The target is a bacterial universal stress protein. The binding site runs mainly from its E42 to H64, a stretch of loop and helix where greasy side chains such as L44, W52, V55 and L60 lie among polar and acidic ones. The target's K94 and K132 offer positive charges nearby.

Target sequence: MVAFKEIVMPTDFSEHSLRAVDYGVEIAEKFSSHLTLIYVIEPLLQAADLTWTTVDFEELNKAHKQTAEKQLAQIVDERVSKETPCDTAVLFGKPFVEILKFAKEENADLIVMATHGRGAISHLLMGSTAEKVVRKASCPVLTVKHPKQIFAMP

Starting design, a 65-residue minibinder: GPYFADPEAYKDETPDEYRQALMRFLIPLIRFMANKIENGDVSGKKKEQYTSNIAEAKRRYKELQ

Co-folded model of the target and the binder:
Amino acid sequence: MVAFKEIVMPTDFSEHSLRAVDYGVEIAEKFSSHLTLIYVIEPLLQAADLTWTTVDFEELNKAHKQTAEKQLAQIVDERVSKETPCDTAVLFGKPFVEILKFAKEENADLIVMATHGRGAISHLLMGSTAEKVVRKASCPVLTVKHPKQIFAMP
Amino acid sequence: GPYFADPEAYKDETPDEYRQALMRFLIPLIRFMANKIENGDVSGKKKEQYTSNIAEAKRRYKELQ
């Protein structure tokens, strides 16, 4: 018998990812699951891209984490019923790597995520993060398509 | 944790994937500086530096699109 005890839901706060959260919440309510909603802060890729700024990056990352924590809490308040246990986590690193690492560490039974991230427009069936999570996850992955995404195939 | 990427984690990144990651990084950078100005946490020369940095970040973001 399939059981969904632990559901991990990555989000980047886009409308598309929030729709995926709604699907995960619906599943959790029907299966009495524990939810964890996660956000991954991407690091700066190269110092050379930022020679023009004087920003303290440690302070930036702290502020970014605090903002993300508030946004995750707001999503929980607005979209998750009081009866469904839900935790949040802010991770730091490459999104698909951190998603897979977190899901394994938490013994996730299901990952629910959007097919595409913020700002992605592509002829591909799914964005690079979702594709890599689907390929490499050790548990089932439910991918949620954008409502306006049209896929015509026999 | 570190604010710079682990090179090993990004060794297989395509140029397009790198471009999109940089675009995603510029958003919280702009937000951070704008919040510091709005909240009065910076003034004088620092405020001028952040105003200039915001303009540059927006220009780079548009170039990457």

All structures and binding outcomes here are computed predictions, with no laboratory measurement behind them. Each variant is built on and compared with the current lead, initially the starting design. Residues belong to the binder unless marked as the target's.

## Variant 1: positions 21 and 26

Does A21→P + L26→V affect binding? It seems to: predicted binding weakens sharply, and the variant is dropped.

In the first helix, A21 grazes target E42 and L45, while L26 rests against target W52. The variant has no reliable modelled placement. Proline may disrupt the helix, and valine is shorter and less suited to helices than leucine, so either could be responsible.

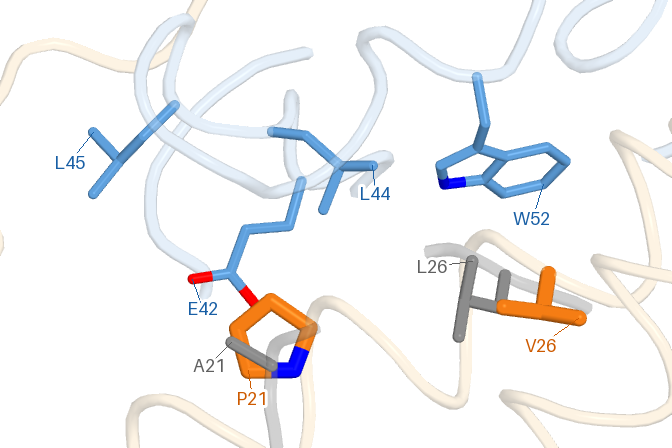
A21→P + L26→V near target E42, L44, L45 and W52, with old side chains gray, new ones orange and target residues blue. Only one of the repeated predictions is pictured each time, with dashes for its possible hydrogen bonds; only those that persist from model to model count as bonds in the text.

## Variant 2: positions 22 and 29

Does L22→A + L29→H retain, exceed or fall short of the current lead's binding? It falls short in the prediction and is set aside.

A22 gives up leucine's packing against target D49. H29 keeps target V55, reaches further residues including W52 and L60, and hydrogen-bonds to target T53. Meanwhile, Y18 loses its hydrogen bond to target D49, and F25 leaves target L60. The new contacts may not repay the cost of putting a polar ring among greasy residues.

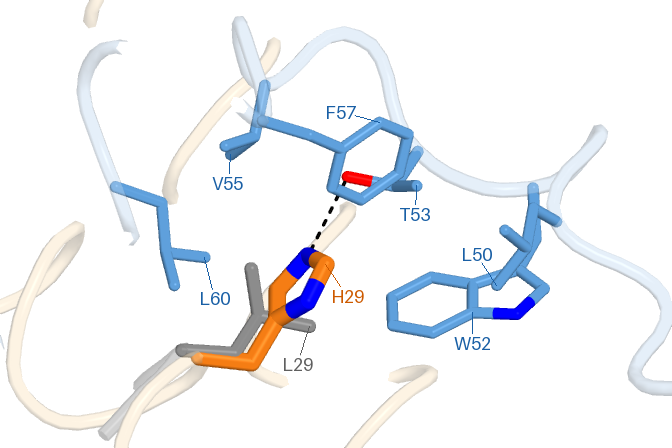
L29→H with target W52, T53, V55, F57 and L60.

## Variant 3: positions 2 and 3

Is P2→Q + Y3→Q an improvement or a regression? Neither: predicted binding is on par, so the lead stays.

In the N-terminal loop, P2 lies against target F92, while Y3 meets target F57 and makes a backbone hydrogen bond with target L44. These contacts fade, and the backbone of Q2 bonds to target N61 instead. This end appears adaptable.

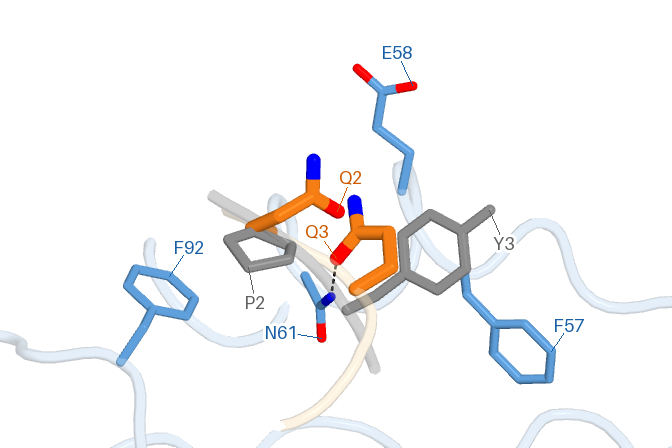
P2→Q + Y3→Q with target F57, E58, N61 and F92.

## Variant 4: positions 13 and 56

Would you expect E13→T + E56→P to destabilise the complex? No, predicted stability is about the same, and the lead is unchanged.

Threonine removes the loop's salt bridge to target K94, and proline ends the contact between position 56, in the second helix, and target W52. N53 also lets go of target T53, and L26 of target W52. New contacts, including a hydrogen bond from Q49 to target T54, may compensate.

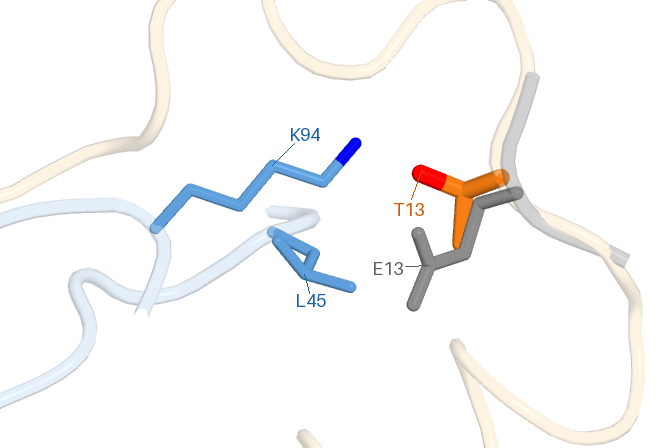
E13→T beside target L45 and K94.

## Variant 5: positions 26 and 57

What happens to affinity with L26→D + A57→Q? Predicted affinity falls steeply, and the pair is rejected.

L26 and A57 both lie against target W52, one from each helix, and the variant finds no dependable binding position. Aspartate puts a charge beside the aromatic ring, while glutamine adds polar bulk. Either could spoil the fit.

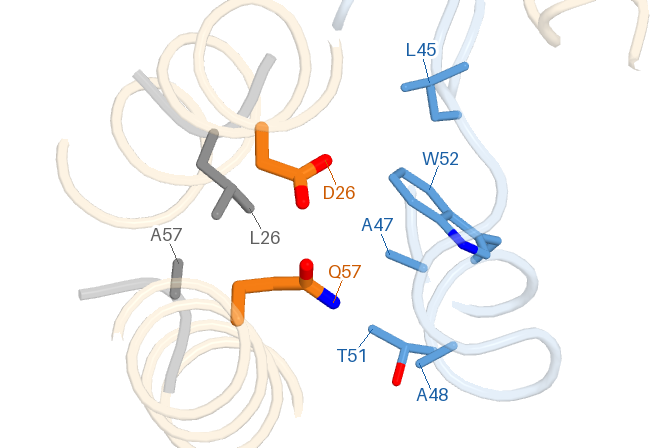
L26→D + A57→Q around target W52, with L45 and T51.

## Variant 6: positions 22 and 33

What does L22→M + M33→V do to the interaction? Nothing notable: the modelled interaction holds, and the lead stays.

Methionine, flexible and similarly greasy, takes over leucine's contact with target D49. The shorter V33 only brushes target V55, suggesting that close packing from position 33 is dispensable.

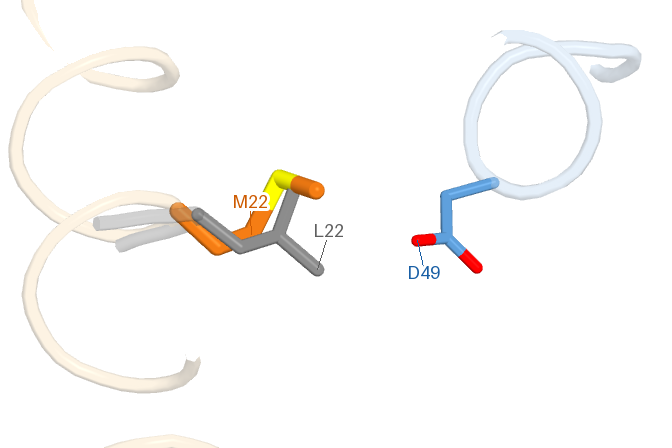
L22→M next to target D49.

## Variant 7: positions 3 and 18

Does Y3→L + Y18→Q alter binding? It doesn't appear to in the prediction, and neither change is kept.

L3 preserves the contact with target F57 and the backbone bond to target L44, which needs no particular side chain. Q18 loses tyrosine's packing along target L45, Q46 and D49, plus its hydrogen bond to the last. The contacts do not explain why this costs so little.

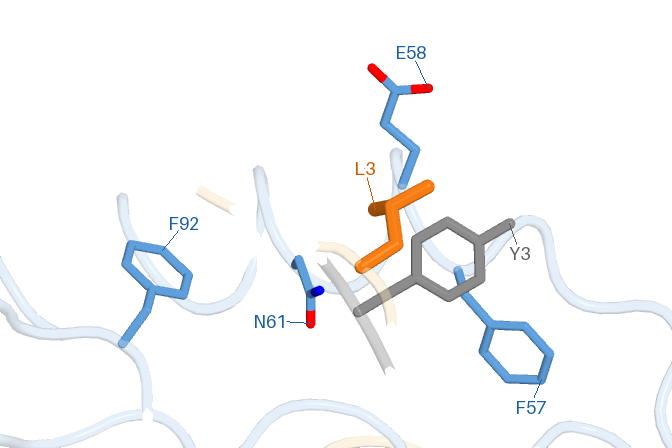
Y3→L with target F57, E58, N61 and F92.

## Variant 8: positions 22 and 32

Does L22→V + F32→S match, beat or trail the current lead? It trails far behind in predicted binding and is discarded.

No trustworthy complex emerges. F32 normally covers target V55, E59, L60 and A63, which a small, polar serine could hardly do. That is a plausible cause, although valine may also disturb the packing against target D49.

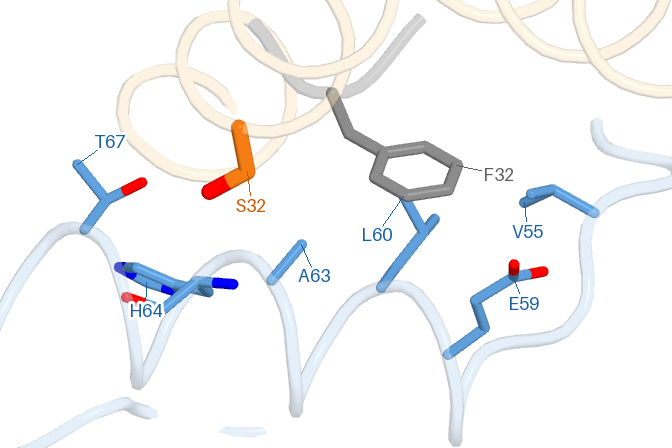
F32→S facing target V55, E59, L60 and A63.

## Variant 9: positions 36 and 53

Is K36→Y + N53→M a step forward or back? It is a large predicted step back, so the lead stands.

K36 forms a salt bridge with target E59, and N53 hydrogen-bonds to target T53. Tyrosine lacks the charge and methionine the polar group, and the variant's placement is uncertain. Since variant 4 tolerates losing the T53 bond, suspicion leans toward position 36 or methionine's bulk.

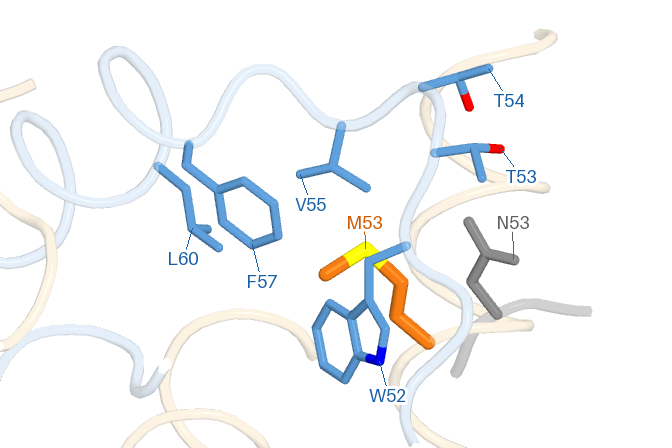
N53→M near target W52, T53, T54 and V55.

## Variant 10: positions 29 and 32

Should L29→I + F32→W destabilise the complex? Yes, it is predicted to be much less stable, and the variant is dropped.

L29 and F32 both press on target V55. Their replacements stay hydrophobic, yet yield no convincing bound structure. Shape probably matters here: isoleucine branches close to the backbone, and tryptophan may be too large for phenylalanine's place.

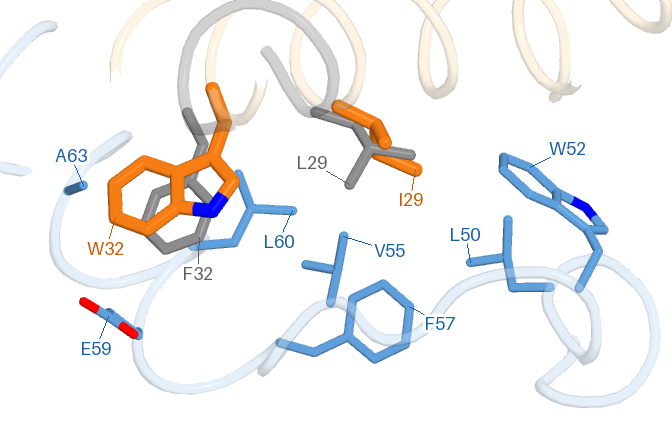
L29→I + F32→W with target V55, F57, E59, L60 and A63.

## Variant 11: positions 13 and 56

How does affinity respond to E13→Q + E56→M? Predicted affinity holds steady, and the lead stays.

Neutral glutamine gives up the salt bridge to target K94, so that pairing again looks optional. M56 lies against target W52 as glutamate does, while R60 loses touch with that ring.

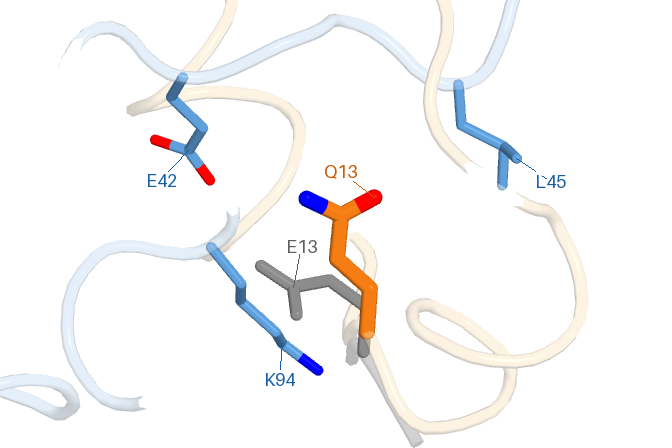
E13→Q near target E42, L45 and K94.

## Variant 12: positions 22 and 53

What does L22→F + N53→A do to the interaction? Little, according to the prediction, and the pair is not kept.

F22 spreads beyond target D49 to L44 and L50. A53 touches target W52 but cannot hydrogen-bond to target T53, and R31 comes near the like-charged target R118. Gains and losses may cancel.

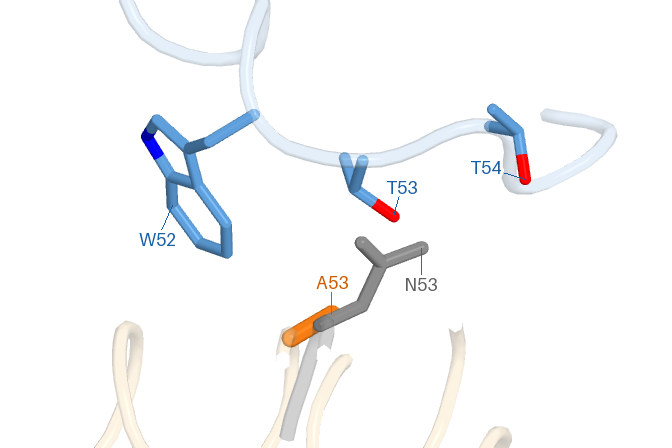
N53→A beside target W52, T53 and T54.

## Variant 13: positions 22 and 28

Does L22→Y + P28→I affect binding? It seems to: predicted binding improves, and this variant becomes the current lead.

Where leucine only packs, Y22 hydrogen-bonds to the backbone of target D49 and to target W52, helped by a hydroxyl that phenylalanine lacks. I28 keeps proline's contact with target H64 and may steady the first helix by restoring a backbone hydrogen-bond donor. Either change could drive the gain, which comes despite R31 approaching target R118.

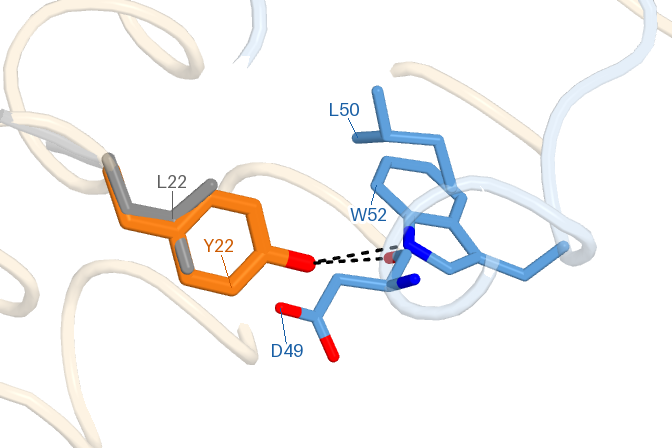
L22→Y with target D49, L50 and W52.

## Variant 14: positions 4 and 53

Does F4→E + N53→E retain, exceed or fall short of the current lead's binding? It exceeds it by a wide predicted margin and takes over as lead.

E4 abandons phenylalanine's packing on target L44, Q46, A47 and F57, and the loop's backbone bonds to target L44 disappear. E53, however, keeps asparagine's hydrogen bonding to target T53 and extends it to target T54, including its backbone. A longer side chain with a carboxylate suits these threonines and is the likelier source of the gain, though it is not tested alone.

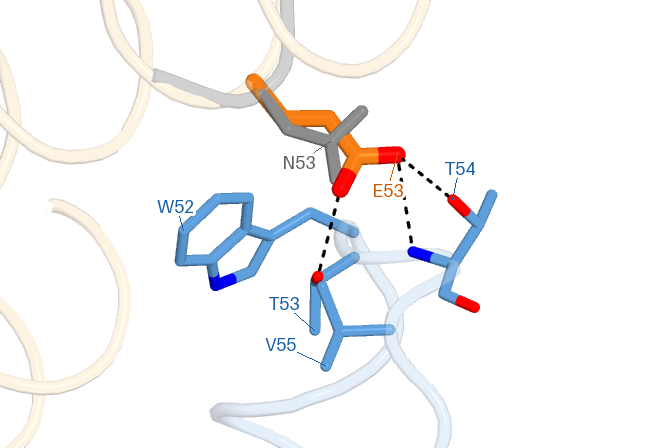
N53→E with target W52, T53, T54 and V55.

## Variant 15: positions 18 and 25

Is Y18→K + F25→P an improvement or a regression? It is a large predicted regression, and both changes are discarded.

K18 makes no lasting contact, losing tyrosine's hydrogen bond to target D49. F25 spans target L44, L50, F57 and L60, whereas proline reaches only the first and may kink the helix. Since variant 7 tolerates losing Y18, position 25 is the stronger suspect.

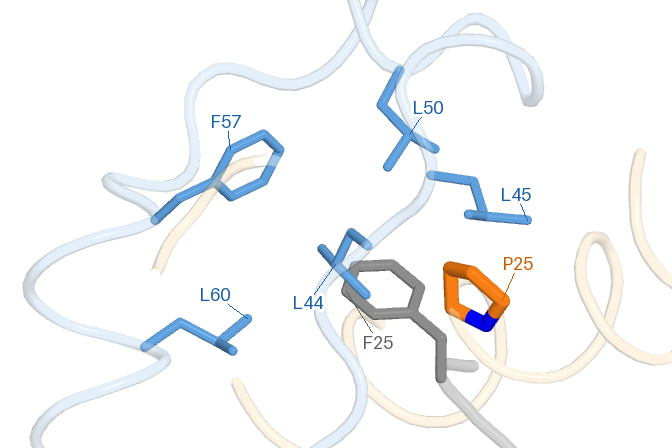
F25→P facing target L44, L50, F57 and L60.

## Variant 16: positions 46 and 56

Would K46→Q + E56→M unsettle the complex? No, its computed stability stays about the same, and the lead is unchanged.

Lysine and glutamine at 46 both merely skim target T54, and methionine again replaces glutamate against target W52. Neither position seems to depend on its charge.

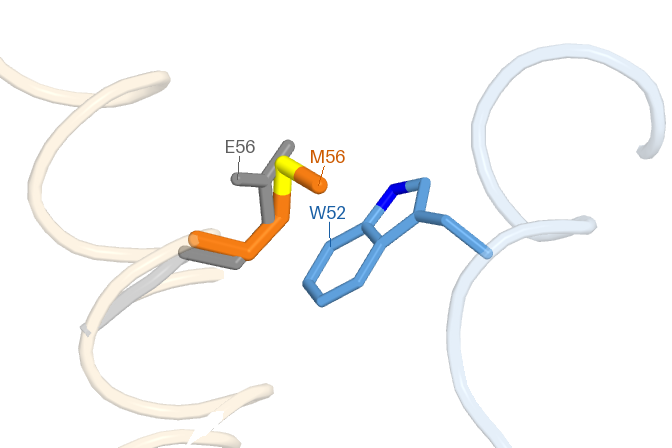
E56→M against target W52.

## Variant 17: positions 21 and 49

What happens to affinity with A21→R + Q49→T? Predicted affinity rises, and the variant becomes the current lead.

Alanine scarcely reaches the target, but R21 lies along target E42 and hydrogen-bonds to the backbone of target P43 and L44. Its long, positive side chain suits an acidic neighbour and exposed carbonyls. Y3 also regains its backbone bond to target L44. T49 withdraws from target T54, making arginine the more probable contributor.

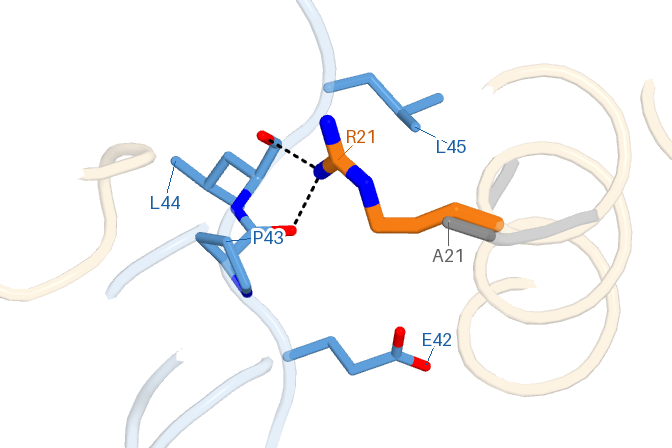
A21→R with target E42, P43, L44 and L45.

## What this target wants

Variant 17 is the best design overall, with far better predicted binding than the start and a confidently modelled interface. It carries F4→E + A21→R + L22→Y + P28→I + Q49→T + N53→E.

Final design: GPYEADPEAYKDETPDEYRQRYMRFLIILIRFMANKIENGDVSGKKKETYTSEIAEAKRRYKELQ

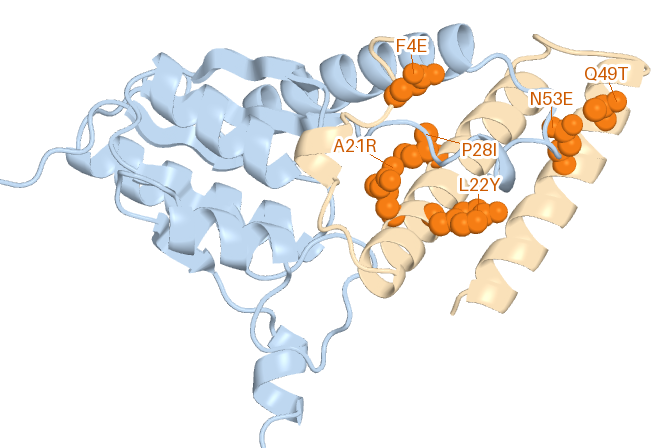
The final complex, target pale blue and binder pale orange, with side chains that differ from the start as orange spheres.

Because the changes come in pairs, individual roles remain inferences. The predictions favor a hydrophobic face on the first helix: F25 against target L44, L50, F57 and L60, L26 against target W52, and L29 and F32 around target V55 and L60. Isoleucine suits position 28, beside target H64.

Around that face, they favor side chains long enough to reach polar partners: R21 for the target backbone at P43 and L44, E53 for target T53 and T54, and K36 for target E59. Tyrosine suits position 22, although in the final model it packs on target L45 and D49 without its earlier hydrogen bonds. Positions 2, 3, 13, 33, 46 and 56 appear tolerant.

The predictions argue against proline at 21 or 25, small or polar replacements in the hydrophobic face, and even greasy substitutes of a different shape at 26, 29 and 32.